# Interface changes in a nanobody designed against RsfS

Target, the bacterial ribosomal silencing factor RsfS: MMELDRIVELIIEKKGFDIVIIELKGITSIADYFILASGWTTEHLIAIAENIEKEFEPFREDGRGSKWLSLDYVDIIVHLFTKEAREFYDLEGFWIKAPQKKILLEV

Starting nanobody, numbered sequentially along the chain: QVQLQESGGGLVQPGGSLRLSCAASGSTSLINAMGWYRQPPGKQREWVATINSGGFTKYADSVKGRFAISRDNAKNTVYLQMNDLKPEDTAVYYCNANVFGRDSWGQGTQVTVSS

Computed backbone of the complex, before any changes:
């Protein structure tokens, strides 16, 4: 999916890290994919989200200014977390049965 | 859609206890966290406690050691045990449920701590 790859690139451009794609097609009707990424601060999450929003206008945005910011693109939902929130909410664990792909970054 | 119904609020003397309940209904299988917020008179809503789907808990510093959050997964119900209540705990208490970044809120239940 070209949108998945481009969104991942936009996250990387703003130094988002720990990027995971969860494939949910056939598992739930919420979305086809989740893209998970981390940032250091709530301001960092906003910077990542705004970089994505320059190219892709979301159907819905939730959690701006919080430790968990989400961008809903209907088939794709982007979840941006601070490190603490990433661990606490543990979407990777919640969806452990779904295929998950960690995006490997260059040095 | 998730609907939330709080109960258990009321008037209590300083040093007393109350137990709040929040029953969730609707699309409850997708709730990844539930919690409590409160709005003191004339102030902004503030976070109190959260419990995630795995049972881990977090508390605001102002309530640590006095309040305990718990859940009954079979009933989709979250409880807030409030001990050693103080006048500054007076607020409308709101139940919250989170479905992957989307918050749902109850109507609120009044807690008043006064002699």
């Amino acid at each position: 999916m070209m949108e998945l790859d481009r969104i991942v690139e936009l996250i990387i451009e703003k130094k988002g890290f720990d990027i995971v794609i969860i494939e949910l097609k056939g598992i739930t009707s919420i979305a086809d994919y989740f893209i998970l990424a981390s940032g250091w601060t709530t301001e960092h999450l906003i910077a990542i989200a705004e970089n994505i929003e320059k190219e892709f206008e979301p159907f819905r945005e939730d959690g701006r200014g919080s430790k968990w910011l989400s961008l809903d693109y209907v088939d794709i939902i982007v979840h941006l977390f601070t490190k603490e929130a990433r661990e606490f909410y543990d979407l990777e664990g919640f969806w452990i049965k779904a295929p998950q792909k960690k995006i490997l970054l260059e040095v | 859609q998730v609907q939330l119904q709080e109960s258990g609020g009321g008037l209590v003397q300083p040093g007393g206890s109350l137990r709040l309940s929040c029953a969730a209904s609707g699309s409850t299988s997708l709730i990844n966290a539930m919690g409590w917020y409160r709005q003191p008179p004339g102030k902004q809503r503030e976070w109190v406690a959260t419990i995630n789907s795995g049972g881990f808990t977090k508390y605001a510093d102002s309530v640590k050691g006095r309040f305990a959050i718990s859940r009954d997964n079979a009933k989709n119900t979250v409880y807030l045990q409030m001990n050693d209540l103080k006048p500054e705990d007076t607020a409308v208490y709101y139940c919250n449920a989170n479905v992957f970044g989307r918050d749902s809120w109850g109507q609120g239940t009044q807690v008043t701590v006064s002699s």

All structures and outcomes described here are computational predictions, untested by experiment.

Mutant 1. S53N+R102Y leaves predicted affinity essentially unchanged from the starting design, which remains the reference. In CDR2, asparagine rests against target F94 as serine does. In CDR3, R102 forms a salt bridge with target D72 but lies near the like-charged target R60; tyrosine contacts both and hydrogen-bonds to D72. Relief of repulsion may offset the lost salt bridge.

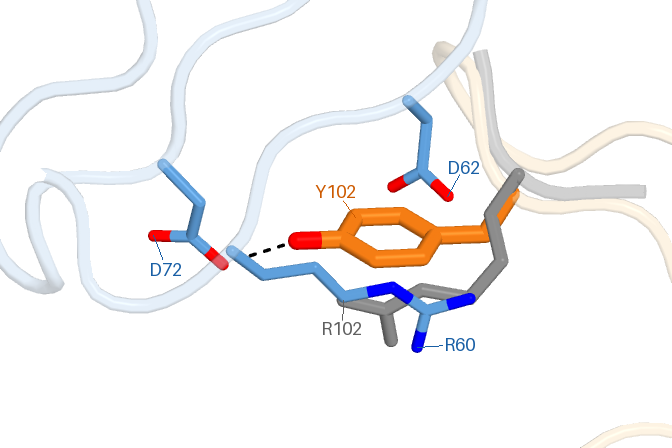
R102Y beside target R60, D62 and D72, with the old side chain gray, the new one orange and target residues blue. Only one of the repeated predictions is pictured each time, with dashes for its possible hydrogen bonds; the text goes by what most predictions agree on, which may be fewer bonds.

Mutant 2. L30M+S53N+T57L is disfavored by the calculation. In the reference, L30 of CDR1 makes hydrophobic contact with target I30 and W95, S53 meets target F94, and T57 of CDR2 grazes target F88. The mutant cannot be placed reliably, so its contacts offer no explanation.

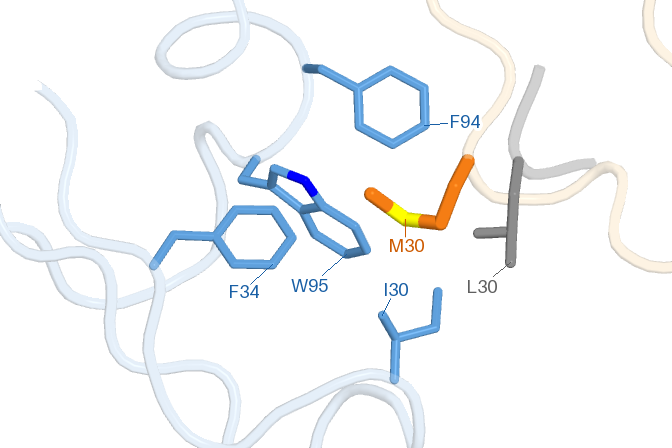
L30M among target I30, F34, F94 and W95.

Mutant 3. With I31L+F100T, predicted affinity decreases sharply, and no dependable binding mode emerges. I31 of CDR1 only brushes target F94, whereas F100 of CDR3 sits among target I30, F34, L91, F94 and W95. A small, polar threonine probably suits this hydrophobic cluster poorly, although its effect is not isolated.

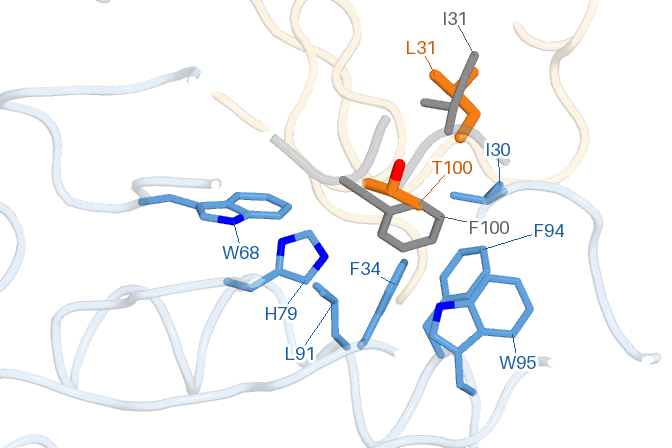
I31L+F100T overlaid on the reference pose, near target I30, F34, F94 and W95.

Mutant 4. L30Y+T57S+K58F is expected to be a much weaker binder. Its placement is uncertain, but phenylalanine cannot keep the salt bridge between K58 of CDR2 and target E84. Tyrosine may also be too bulky where L30 meets target I30 and W95, while T57 has little contact to lose.

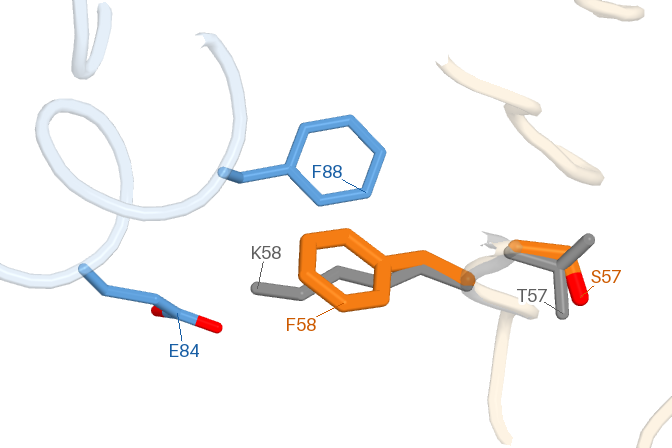
T57S+K58F superimposed on the reference pose, with target E84 and F88.

Mutant 5. The modelled interface deteriorates with K58Q+N98S+F100Y, leaving the binding geometry unresolved. Glutamine removes the charge paired with target E84, serine shortens the CDR3 side chain touching target W68, and tyrosine adds a hydroxyl at the hydrophobic cluster. Any of these could contribute.

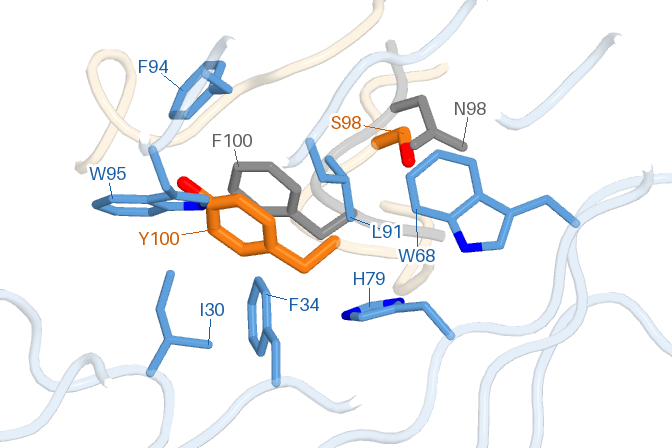
N98S+F100Y with target I30, F34, W68 and W95.

Mutant 6. N52W+R102D is far inferior by the score and yields no reliable complex. N52 of CDR2 lies against target F88 and hydrogen-bonds to its backbone, an arrangement that the much larger tryptophan is unlikely to reproduce. Aspartate at binder position 102 could attract target R60 but repel target D72.

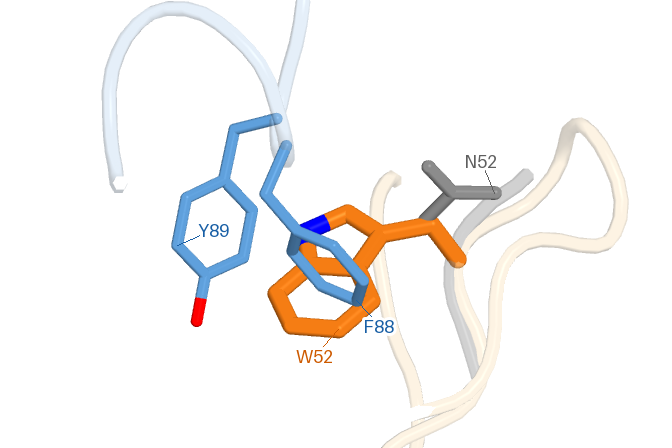
N52W placed on the reference pose, beside target F88 and Y89.

Mutant 7. The calculation strongly disfavors I31L+N52M+G101R and finds no convincing orientation. Alongside the conservative I31L, methionine removes the polar side chain at target F88. G101 of CDR3 skims target D62, W68 and S70, where there may be little room for arginine.

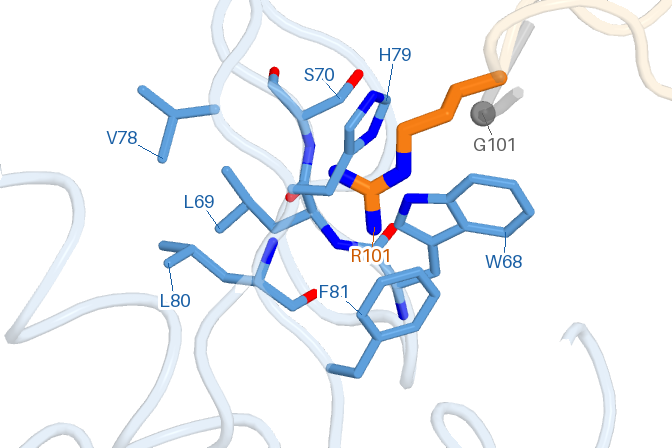
G101R overlaid on the reference pose, near target W68, S70 and H79.

Mutant 8. Predicted affinity decreases with L30N+N32G. These CDR1 positions contact the target in the reference, L30 at target I30 and W95, and N32 at target W68 and F94. The new contacts are uncertain, but making one residue polar and stripping the other of its side chain plausibly reduces packing.

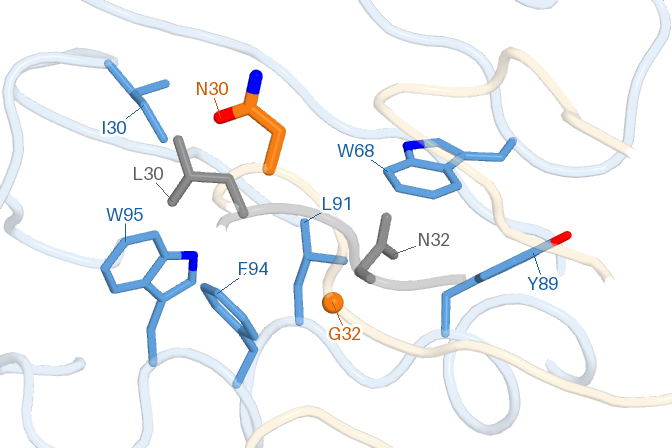
L30N+N32G with target I30, W68, F94 and W95.

Mutant 9. The modelled interface improves with S53Y+N98M+F100V, which becomes the reference. Where S53 contacts only target F94, Y53 lies against target D90, G93 and F94, hydrogen-bonding to the D90 side chain and the backbones of D90 and F94. M98 retains target W68 and reaches target Y89, aromatic partners well suited to its flexible, nonpolar chain. V100 keeps target I30 and F34 but gives up L91, F94 and W95, and binder R102 gains contact with target D62. The gains may outweigh this reduced coverage, though no single change can be credited.

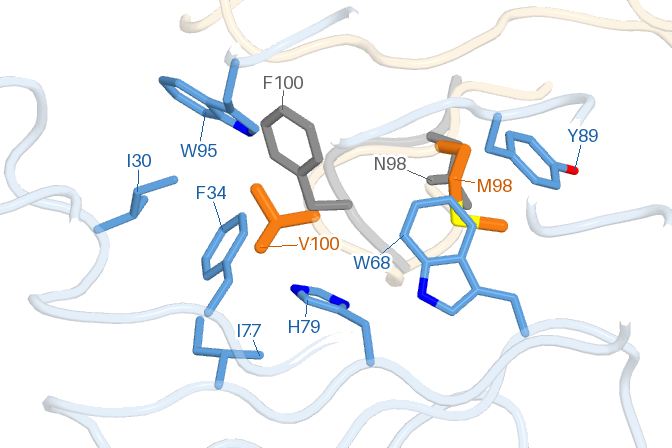
N98M+F100V with target I30, F34, W68 and Y89.

Mutant 10. Against the new reference, N32L+Y53F+R102L is expected to be a far weaker binder, with no well-defined pose. Phenylalanine lacks the hydroxyl that Y53 offers target D90 and F94, while leucines replace the amide near target W68 and the charge near target R60 and D62. The result suggests that some of these polar groups matter.

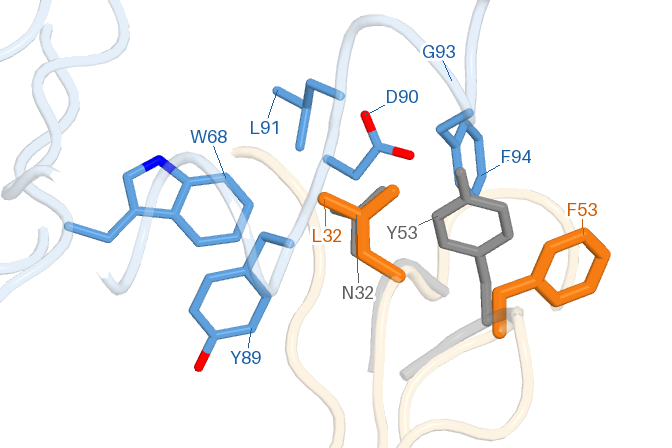
N32L+Y53F laid over the reference pose, with target W68, D90 and F94.

Mutant 11. T50F+N52A causes a large decrease in predicted affinity and leaves the placement in doubt. Both original CDR2 residues sit against target F88. Phenylalanine may crowd that ring, and alanine has no side-chain donor for the hydrogen bond to its backbone.

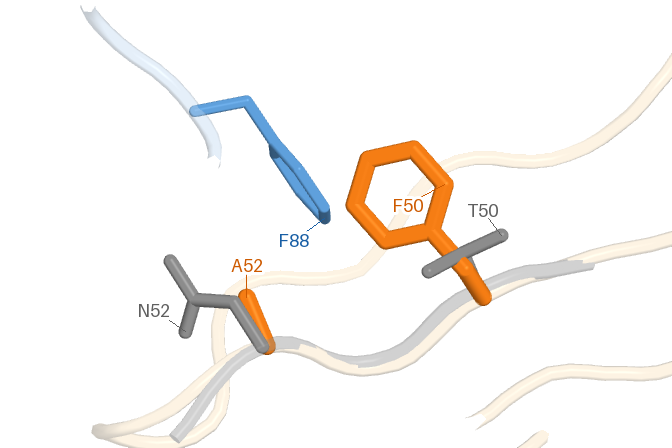
T50F+N52A superimposed on the reference pose at target F88.

Mutant 12. A33R+T57L+R102M is strongly disfavored, and its contacts cannot be assigned. A33 of CDR1 presents just a methyl group to target Y89, so a long, charged arginine may not fit. The accompanying changes, near target F88 and at target R60 and D62, could share responsibility.

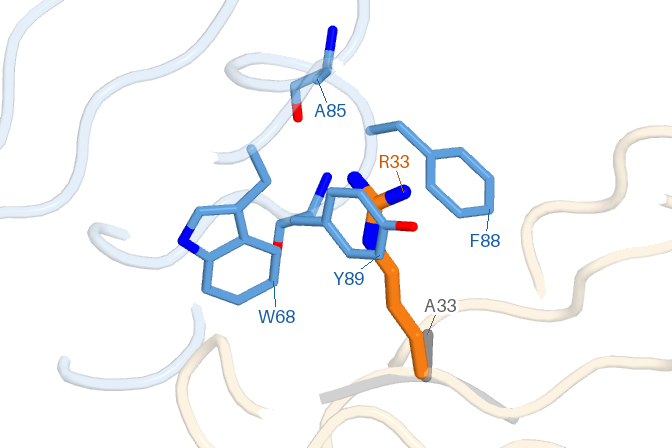
A33R overlaid on the reference pose, among target W68, F88 and Y89.

Mutant 13. With N32Y+N52G+R102V, the modelled interface deteriorates severely and no trustworthy arrangement remains. Tyrosine adds bulk near target W68 and F94, glycine deletes the amide at target F88, and valine is probably too short to reach target R60 and D62. Crowding and lost contact are both plausible causes.

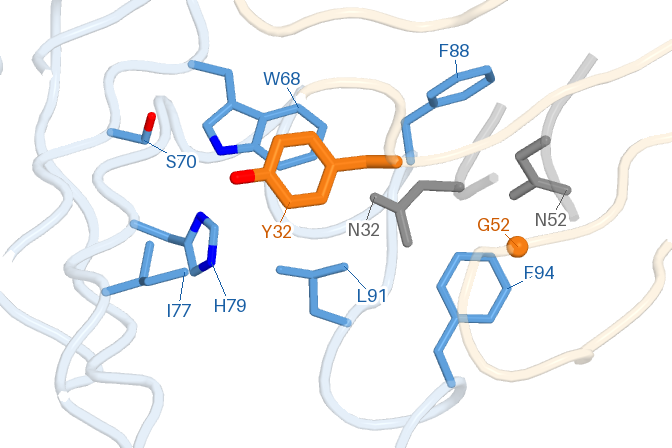
N32Y+N52G with target W68, F88 and F94.

Mutant 14. V100Y+G101E is much inferior by the score, and its binding mode is unclear. Tyrosine brings a hydroxyl to the position facing target I30 and F34, as in mutants 3 and 5, consistent with a preference for nonpolar residues there. Glutamate adds bulk and negative charge where G101 approaches the acidic target D62.

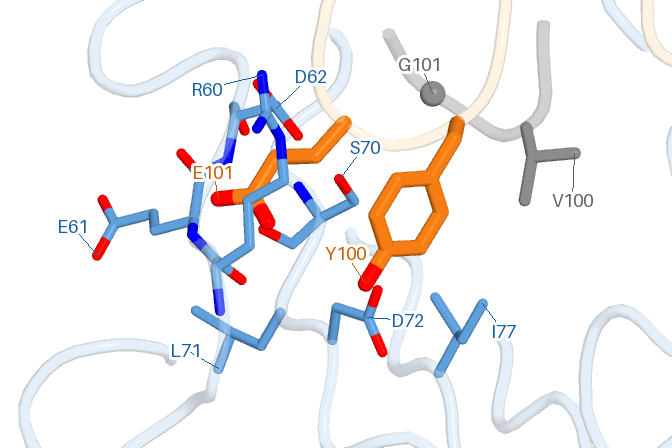
V100Y+G101E placed on the reference pose, near target R60, D62, S70 and D72.

Mutant 15. Predicted affinity decreases greatly with F56L+G101Q+R102K, although new contacts form. L56 of CDR2 settles against target F88, which F56 only grazes. Q101 presses on target W68 and S70 and hydrogen-bonds to the W68 backbone. K102 loses target D62 while remaining near the like-charged target R60. Elsewhere, binder N32 exchanges its contact with target W68 for a hydrogen bond to the backbone of target Y89, and Y53 loses its bond to the backbone of target D90. Accommodating glutamine may disturb other loops, but the contacts do not fully explain so large a loss.

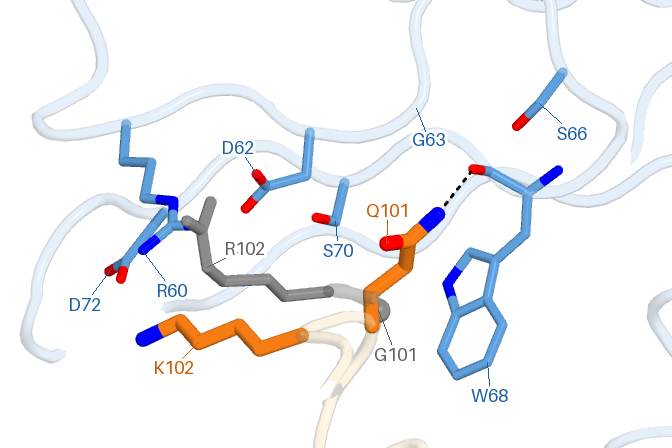
G101Q+R102K with target R60, D62, W68 and S70.

Mutant 16. Y53S+K58L+M98N is heavily disfavored by the calculation and cannot be positioned with confidence. The two reversions remove the tyrosine bonded to target D90 and F94 and the methionine spanning target W68 and Y89, without restoring binder F100. Leucine also cannot pair with target E84, so several anchors probably weaken together.

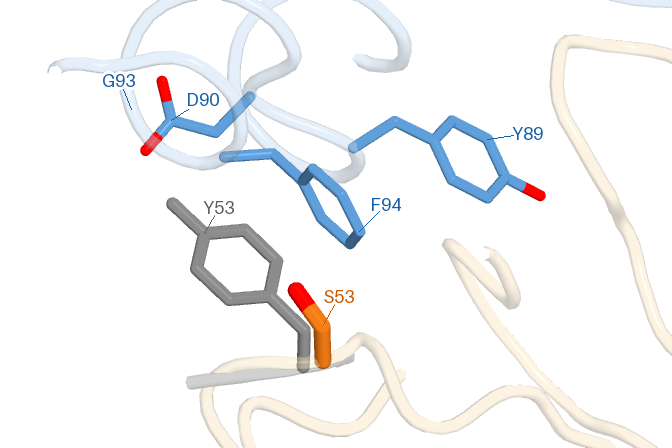
Y53S beside target Y89, D90, G93 and F94.

Mutant 17. N52R+F56L+R102K is expected to be a much weaker binder, with no settled orientation. Arginine may be too long to mimic N52 at the backbone of target F88. However, the other two changes, near target F88 and R60, also occur in the disfavored mutant 15 and may contribute.

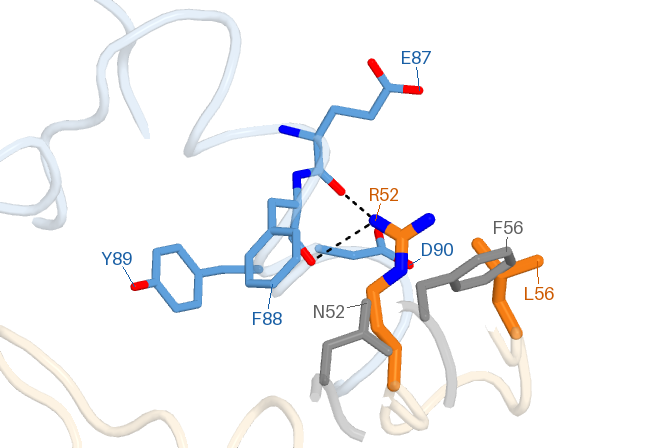
N52R+F56L with target E87, F88, Y89 and D90.

Mutant 18. Predicted affinity increases greatly with G54R+D103E, which becomes the reference. Neither G54 of CDR2 nor D103 of CDR3 makes steady contact with the target. R54 now forms a salt bridge with target D90, while E103 still has no consistent partner. Binder N32 also gains packing against target Y89 and a hydrogen bond to its backbone. The new charge pair is the likeliest explanation, but the two changes are not tested separately.

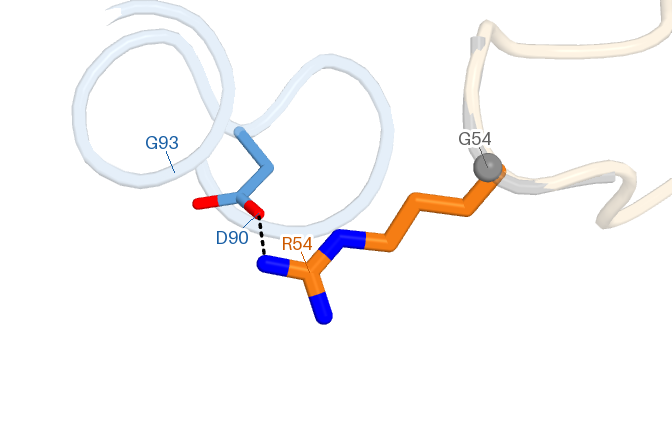
G54R beside target D90 and G93.

The best design is mutant 18, which carries S53Y+G54R+N98M+F100V+D103E. It is far superior to the start by the score, and its interface is modelled with confidence.

Final sequence: QVQLQESGGGLVQPGGSLRLSCAASGSTSLINAMGWYRQPPGKQREWVATINYRGFTKYADSVKGRFAISRDNAKNTVYLQMNDLKPEDTAVYYCNAMVVGRESWGQGTQVTVSS

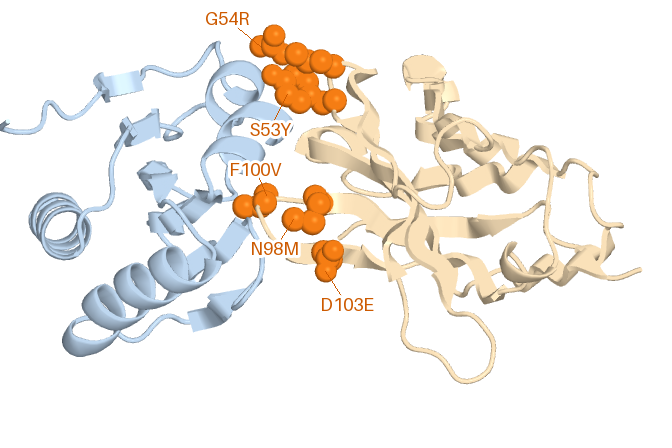
The final complex, with the target pale blue, the binder pale orange and side chains that differ from the start as orange spheres.

The predictions favor a binder that covers the aromatic surface of RsfS and pairs with nearby acidic residues. In CDR2, they favor a hydrogen-bonding tyrosine at 53 and positive charges at 54 and 58, facing target D90 and E84 respectively. Compact T50 and the amide of N52 suit target F88. In CDR1, hydrophobic L30 covers target I30 and W95, N32 meets target W68 and Y89, and small A33 fits against target Y89. In CDR3, nonpolar M98 contacts target W68 and V100 contacts target I30 and F34, followed by glycine at 101. R102 is retained, although tyrosine appears tolerated in the starting background.

The calculation disfavors mutants that replace binder L30, N32 or N52, neutralize K58, enlarge A33, T50 or G101, remove the Y53 hydroxyl, or introduce a hydroxyl at 100. Because every mutant combines changes, these preferences at individual positions remain inferences.